The site on the serine/threonine-protein kinase RsbW from Sagittula posed a mixed chemical problem. Its helices offered hydrophobic side chains interspersed with acidic ones, and a neighbouring loop added further charges and exposed backbone groups. A binder had to cover the nonpolar surface while accommodating polar groups that would otherwise face water.

The target sequence was: MKAQCLDGDRLSIRTSLRSTPDAVSETLREVRVRLNDMPPLDCLDSTWEVIVAEVLNNIVEHAYDDSHTGEIDLTLLFGPTTMNAEFIDYGRAMPNGTLPCPRDADLDVPRADLPEGGFGWMLIHTLASHVEYRHDGGSNRLALELRLDTKS

The starting minibinder, with 66 residues and three helices, was: EPRFESMDDLRAYVYTALRELLDNWDEYGPGGFYNLFRRVYRLARRSFPDLTGRALLDIFIEAAKQ

Predicted structure:
Amino acid sequence: MKAQCLDGDRLSIRTSLRSTPDAVSETLREVRVRLNDMPPLDCLDSTWEVIVAEVLNNIVEHAYDDSHTGEIDLTLLFGPTTMNAEFIDYGRAMPNGTLPCPRDADLDVPRADLPEGGFGWMLIHTLASHVEYRHDGGSNRLALELRLDTKS
Amino acid sequence: EPRFESMDDLRAYVYTALRELLDNWDEYGPGGFYNLFRRVYRLARRSFPDLTGRALLDIFIEAAKQ
């Protein structure tokens, strides 16, 4: 993991991880440690960890099949007010080359059980101020922006 | 069989469950958040039959902000 402090109030993290649950957990832990060492980033709420974890786990679940794993290239840029994240993998594209479209109506009425699928993307779209996805040249790129806030 | 006596009991339960998930991501794996969300929704509806998925999502987001 390459971590750089920029101008005393920014943190740039670049790393590659295997597409496995253990690698996701270790990467998130390492990011937490570096944020905790860098005021004012030590006061951030957990929304960055939730959104980054959910994107990484989606890639682990869908980009590579069970018989082999691949790499995920992760870039996190923590600025004064926003985090920008980029996720690059070399696995299967999202269906139809597009991000799932969340269905708000499925969440707005009481139900006996929640529908399968799409829920993680509803969370990602609710938390992020911007999300974009492109499949090109054998790679997938997902980029997002999250507004940062401090713990309540 | 857990029952929630108030919405504040549900909020506290969600906070604890979310922290456990984030601290033990390797044990839960892909879909861990979705499976947690579905399980909590089924449990909470026993006490709050009118609870929507939207209302519970808002509680999870609020828990993440603590």
């Amino acid at each position: 993991m390459k971590a750089q402090c920029l101008d005393g109030d920014r943190l740039s993290i670049r790393t590659s991880l295997r597409s496995t649950p253990d690698a996701v957990s270790e990467t998130l832990r390492e990011v937490r440690v570096r944020l905790n060492d860098m005021p004012p980033l030590d006061c951030l709420d957990s929304t960055w960890e939730v959104i980054v974890a959910e994107v990484l786990n989606n890639i682990v679940e869908h980009a590579y099949d069970d018989s082999h794993t691949g790499e995920i290239d992760l870039t996190l840029l923590f600025g004064p007010t926003t985090m920008n994240a980029e996720f690059i993998d070399y696995g299967r594209a999202m269906p139809n080359g597009t991000l799932p479209c969340p269905r708000d109506a499925d969440l707005d009425v009481p139900r006996a059980d929640l529908p399968e699928g799409g829920f993680g993307w509803m969370l990602i779209h609710t938390l992020a101020s911007h999300v974009e996805y492109r499949h090109d040249g054998g790679s997938n790129r997902l980029a997002l922006e999250l507004r940062l806030d401090t713990k309540s | 069989e857990p029952r929630f006596e108030s919405m504040d009991d549900l909020r506290a339960y969600v906070y604890t469950a979310l922290r456990e998930l984030l601290d033990n991501w390797d044990e839960y794996g892909p879909g861990g958040f979705y499976n947690l969300f579905r399980r909590v929704y089924r449990l909470a509806r026993r006490s709050f039959p009118d609870l929507t998925g939207r209302a519970l999502l808002d509680i999870f987001i609020e828990a993440a902000k603590q």

All structures and outcomes here were computational predictions, untested by experiment. At each step, a script made one swap in the current lead, and the variant was compared with that lead.

## Step 1: Y34R

Binder Tyr34, in helix 2, hydrogen-bonded to the backbone of target Pro115 and Glu116 and lay against Glu116 and Phe119. The Y34R form was predicted to grip the target more tightly and became the current lead. Arginine still touched target Glu116 and formed a salt bridge with Glu61. This pairing probably outweighed the lost tyrosine contacts and the loss of a bridge between binder Arg38 and target Glu116.

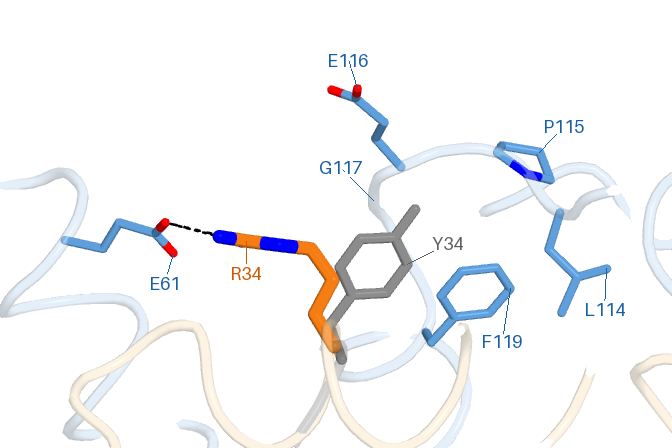
Y34R is shown with the old side chain gray, the new one orange, and target residues including Glu61, Glu116 and Phe119 blue. Dashes in these pictures mark polar contacts in a single prediction; the discussion ignores those that don't recur across predictions.

## Step 2: K65V

Binder Lys65, at the end of helix 3, touched target Asp45 and hydrogen-bonded through its backbone to Ser152. With K65V, the binder was expected to bind less avidly, and lysine stayed. Valine kept only the Asp45 contact. Its branched side chain, poorly suited to helices, may have disturbed the backbone that met target Ser152.

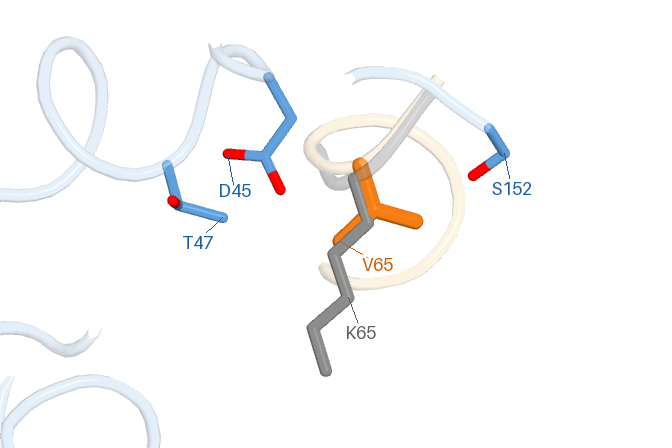
K65V is shown with target Asp45, Thr47 and Ser152.

## Step 3: W25F

Binder Trp25, in the loop after helix 1, rested on target Ser25, Leu28, Ala53 and Asn57. Introducing W25F left predicted binding about the same, and the swap was not kept. Phenylalanine met target Val24, Ser25 and Asn57, while binder Leu18 reached target Val50 and binder Arg38 regained its bridge to target Glu116. These gains may have offset the smaller ring.

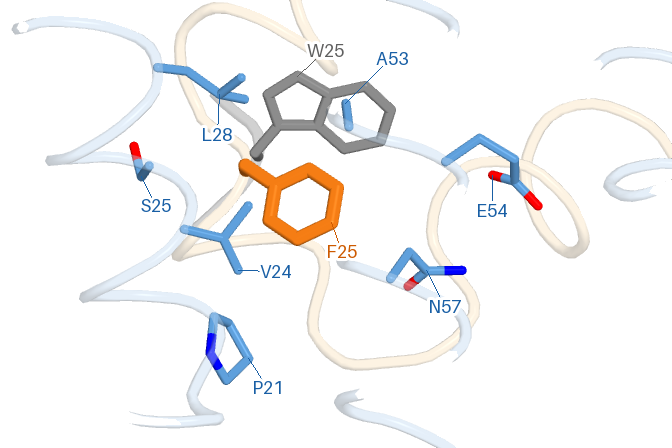
W25F is shown among target Val24, Ser25, Leu28, Ala53 and Asn57.

## Step 4: R38H

Binder Arg38, in helix 2, paired with target Asp113, hydrogen-bonded to the Leu114 backbone and touched Glu116 and Phe119. The R38H form was modelled as gripping about as tightly, leaving the current lead unchanged. Histidine merely lay against target Leu114, and the contacts did not explain why the losses cost so little.

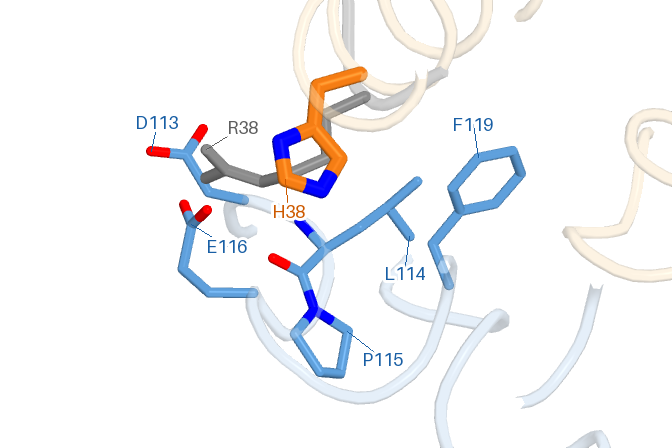
R38H is shown with target Asp113, Leu114, Glu116 and Phe119.

## Step 5: I61F

Binder Ile61, in helix 3, sat against target Leu123, Thr126 and Leu127. With I61F, the binder was predicted to bind far less avidly, and the swap was discarded. Phenylalanine lost target Leu123, and binder residues 22, 33 and 34 each lost a contact too. The rigid, bulkier ring probably fitted this largely nonpolar patch poorly and shifted the wider interface.

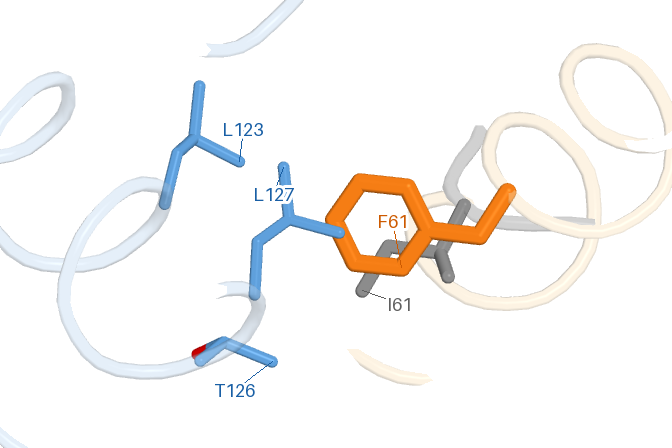
I61F is shown beside target Leu123, Thr126 and Leu127.

## Step 6: R45A

Binder Arg45, in helix 2, hydrogen-bonded to the backbone of target Arg111. Introducing R45A left computed binding essentially intact, and the current lead stood. Alanine made no lasting contact, but the backbone of binder Gly31 gained a hydrogen bond to target Asn57. The arginine's bond seemed either minor or readily compensated.

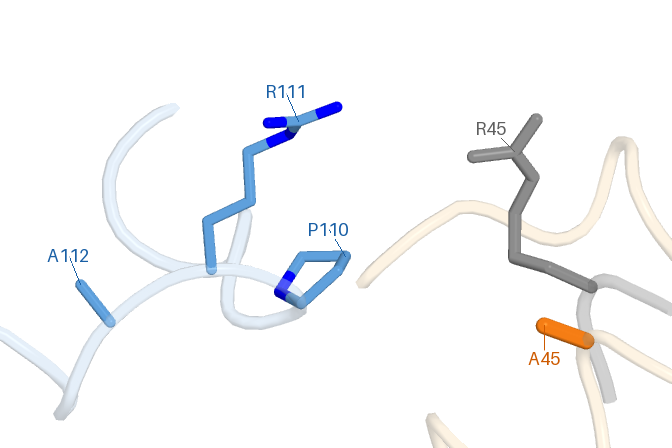
R45A is shown with target Pro110, Arg111 and Ala112.

## Step 7: W25E

This swap placed an acid at binder Trp25, whose ring covered target Ser25, Leu28, Ala53 and Asn57. The W25E form was predicted to grip less tightly and was dropped. Glutamate only grazed target Ser25, and neighbouring binder Asp26 lost its packing. A carboxylate presumably could not replace an aromatic ring on this partly hydrophobic surface.

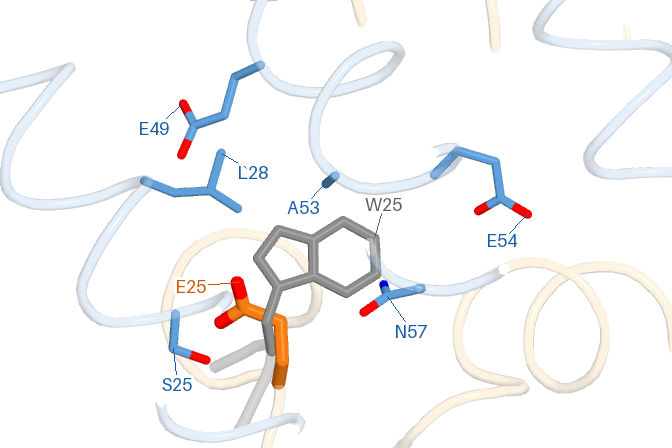
W25E is shown among target Ser25, Leu28, Ala53 and Asn57.

## Step 8: K65Y

Tyrosine replaced binder Lys65, the helix 3 partner of target Asp45 and Ser152. With K65Y, the binder was expected to bind much as before, and lysine was retained. The ring left both partners and settled against target Thr47 and Leu127, while binder Ala64 gained a backbone hydrogen bond to target Thr47. These contacts may have supplied compensation that valine lacked.

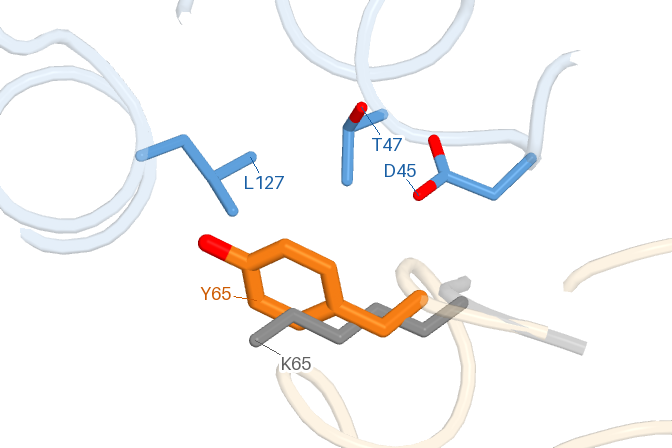
K65Y is shown with target Asp45, Thr47 and Leu127.

## Step 9: F37Y

Binder Phe37, in helix 2, lay against target Leu114 and Phe119. Introducing F37Y made little difference to predicted binding, and the swap was not adopted. Tyrosine kept both partners, suggesting that the ring did the work and the added hydroxyl was simply tolerated.

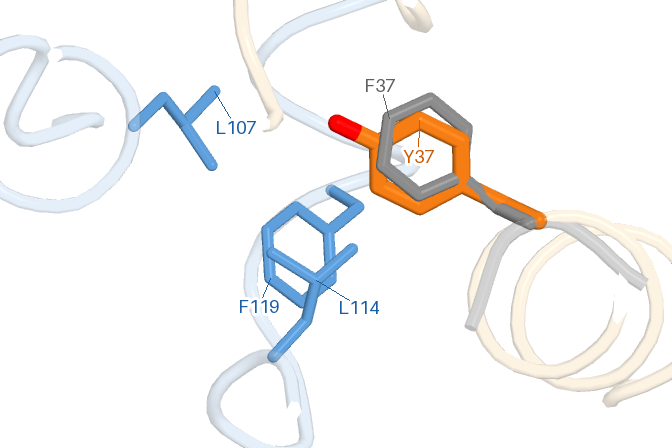
F37Y is shown beside target Leu107, Leu114 and Phe119.

## Step 10: G31K

Binder Gly31, in the loop before helix 2, had no persistent contact with the target. The G31K form was modelled as gripping more tightly, and the swap joined Y34R in the current lead. Lysine lay against target Glu61. No salt bridge appeared, but the added contact and a positive charge near this acid plausibly helped.

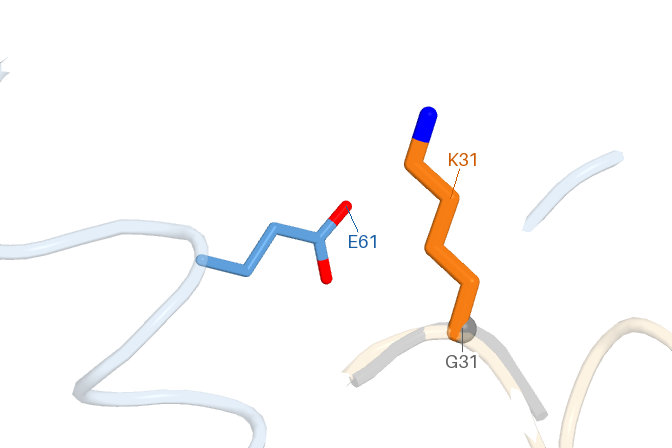
G31K is shown with target Glu61.

## Step 11: W25F

Phenylalanine again replaced binder Trp25, which now touched target Ser25, Leu28 and Ala53. With W25F, this binder was expected to bind less avidly, so tryptophan remained. The smaller ring met target Val24, Ser25 and Asn57, just as in step 3, so its contacts did not explain the different outcome. Nearby binder Lys31 may have changed what the loop could tolerate.

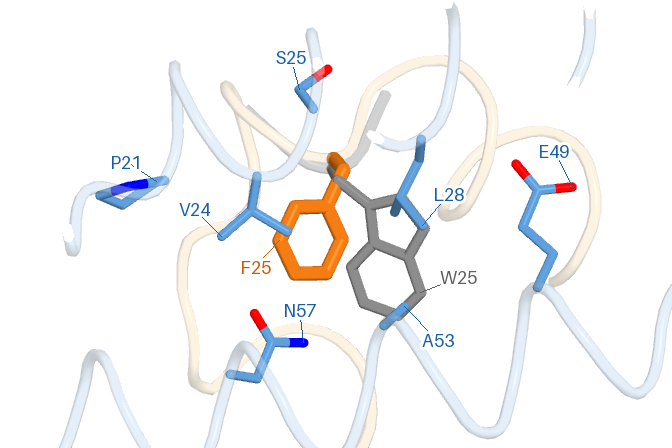
W25F is shown with target Val24, Ser25, Leu28, Ala53 and Asn57.

## Step 12: R42K

Binder Arg42, in helix 2, formed a salt bridge with target Asp113. Introducing R42K left computed binding about level, and arginine stayed. Lysine held no stable contact. The bridge may have been dispensable because binder Arg38 also paired with that aspartate.

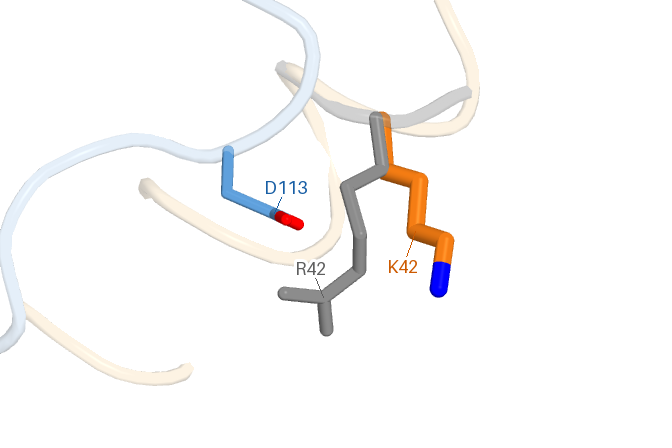
R42K is shown beside target Asp113.

## Step 13: L22M

Binder Leu22, in helix 1, rested against target Glu49 and Val50. The L22M form was predicted to grip more tightly and became the current lead. Methionine met target Ser46 and Glu49, and binder Trp25 gained a hydrogen bond to that same glutamate. The flexible, unbranched chain may have let the tryptophan and the acid align.

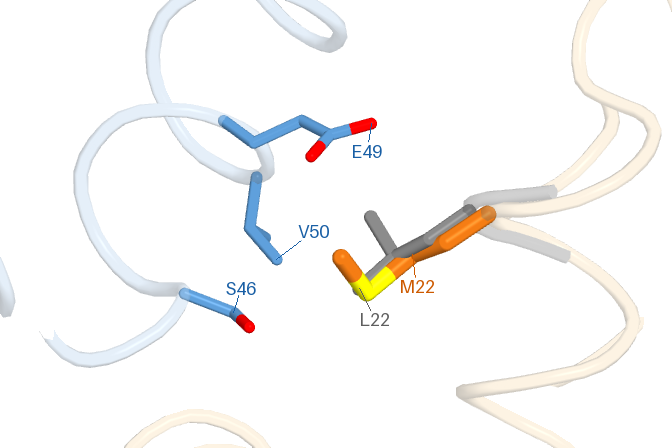
L22M is shown with target Ser46, Glu49 and Val50.

## Step 14: K65D

Aspartate replaced binder Lys65, whose backbone still hydrogen-bonded to target Ser152. With K65D, the binder was predicted to bind far less avidly, and the swap was rejected. The hydrogen bonds disappeared, and the new carboxylate sat close to target Asp45 and Asp149. Charge repulsion probably explained why aspartate fared worse than valine or tyrosine, which had shed the same bonds.

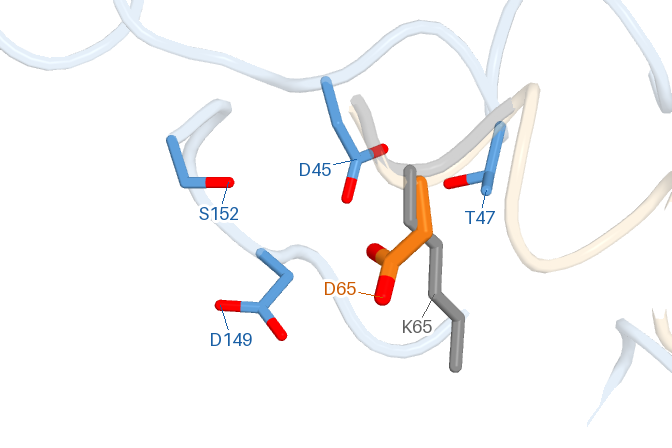
K65D is shown among target Asp45, Asp149 and Ser152.

## Step 15: P30G

Binder Pro30, in the loop before helix 2, nestled against target Asn57, Val60 and Glu61. Introducing P30G lowered predicted binding, so proline was kept. Glycine offered only a backbone hydrogen bond to target Asn57. Lost packing and a more flexible loop probably outweighed gains elsewhere, including a salt bridge from binder Asp23 to target Arg32.

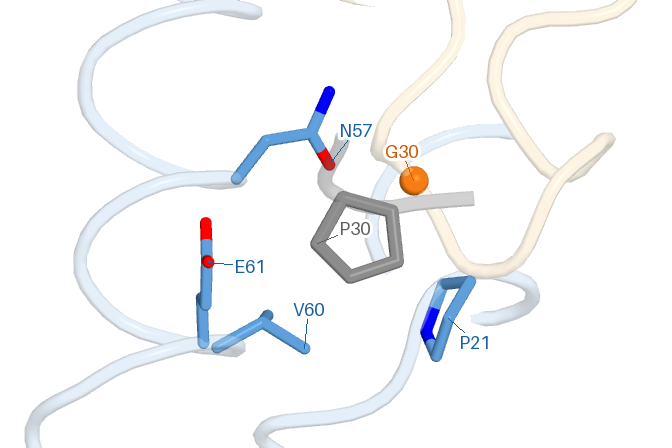
P30G is shown with target Asn57, Val60 and Glu61.

## Step 16: L57V

Binder Leu57, in helix 3, touched target Met122 and Leu123. The L57V form was modelled as gripping about as tightly and was not carried forward. Valine reached both residues, suggesting that a smaller aliphatic group sufficed on this hydrophobic surface.

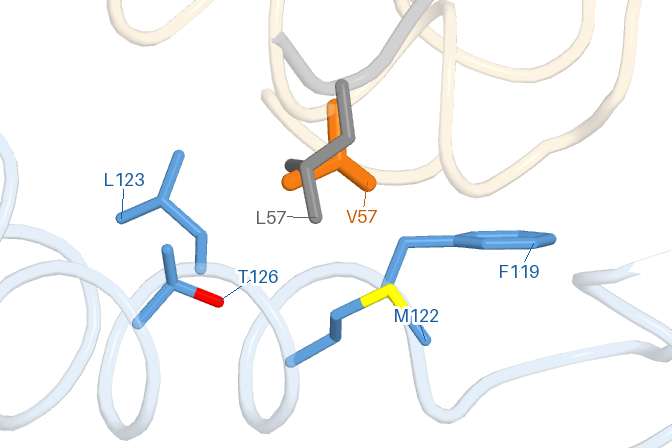
L57V is shown beside target Met122 and Leu123.

## The design and its interface

The best design combined Y34R, G31K and L22M. It was predicted to bind far better than the starting design, with a confidently modelled interface.

Its sequence was: EPRFESMDDLRAYVYTALRELMDNWDEYGPKGFRNLFRRVYRLARRSFPDLTGRALLDIFIEAAKQ

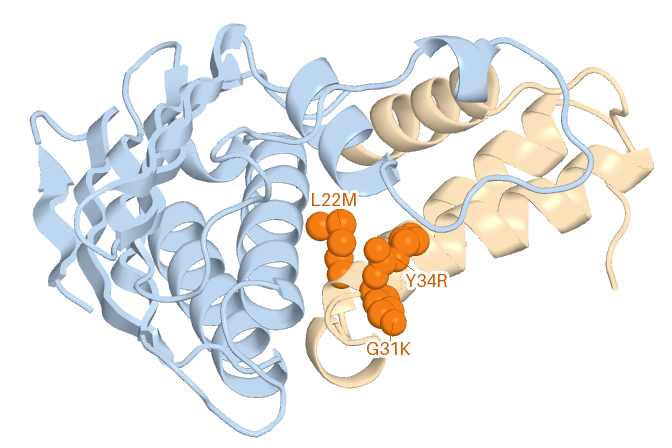
The final complex is shown with the target pale blue, the binder pale orange, and the side chains changed by L22M, G31K and Y34R as orange spheres.

The predictions favoured a binder with closely fitted nonpolar contacts and positive charge beside target Glu61, supplied by binder Lys31 and Arg34. The aromatic rings of binder Phe33 and Phe37 covered target Leu114, Phe119 and Leu123, and the aliphatic chains of binder Leu57 and Ile61 extended that cover along the target helix. The binder's first loop did best with a large aromatic at position 25 and proline at 30, supported by flexible methionine at 22. Binder residues 52 to 54 also engaged target residues between Asp104 and Pro110, although their importance went untested.

The models tolerated tyrosine at binder position 37 or 65, valine at 57, and individual replacements of the arginines at 38, 42 and 45. They disfavoured valine at 65, glycine at 30, and glutamate at 25, where even phenylalanine was unreliable. Above all, they favoured keeping a bulky ring out of position 61 and negative charge out of position 65, which faced the target's aspartates.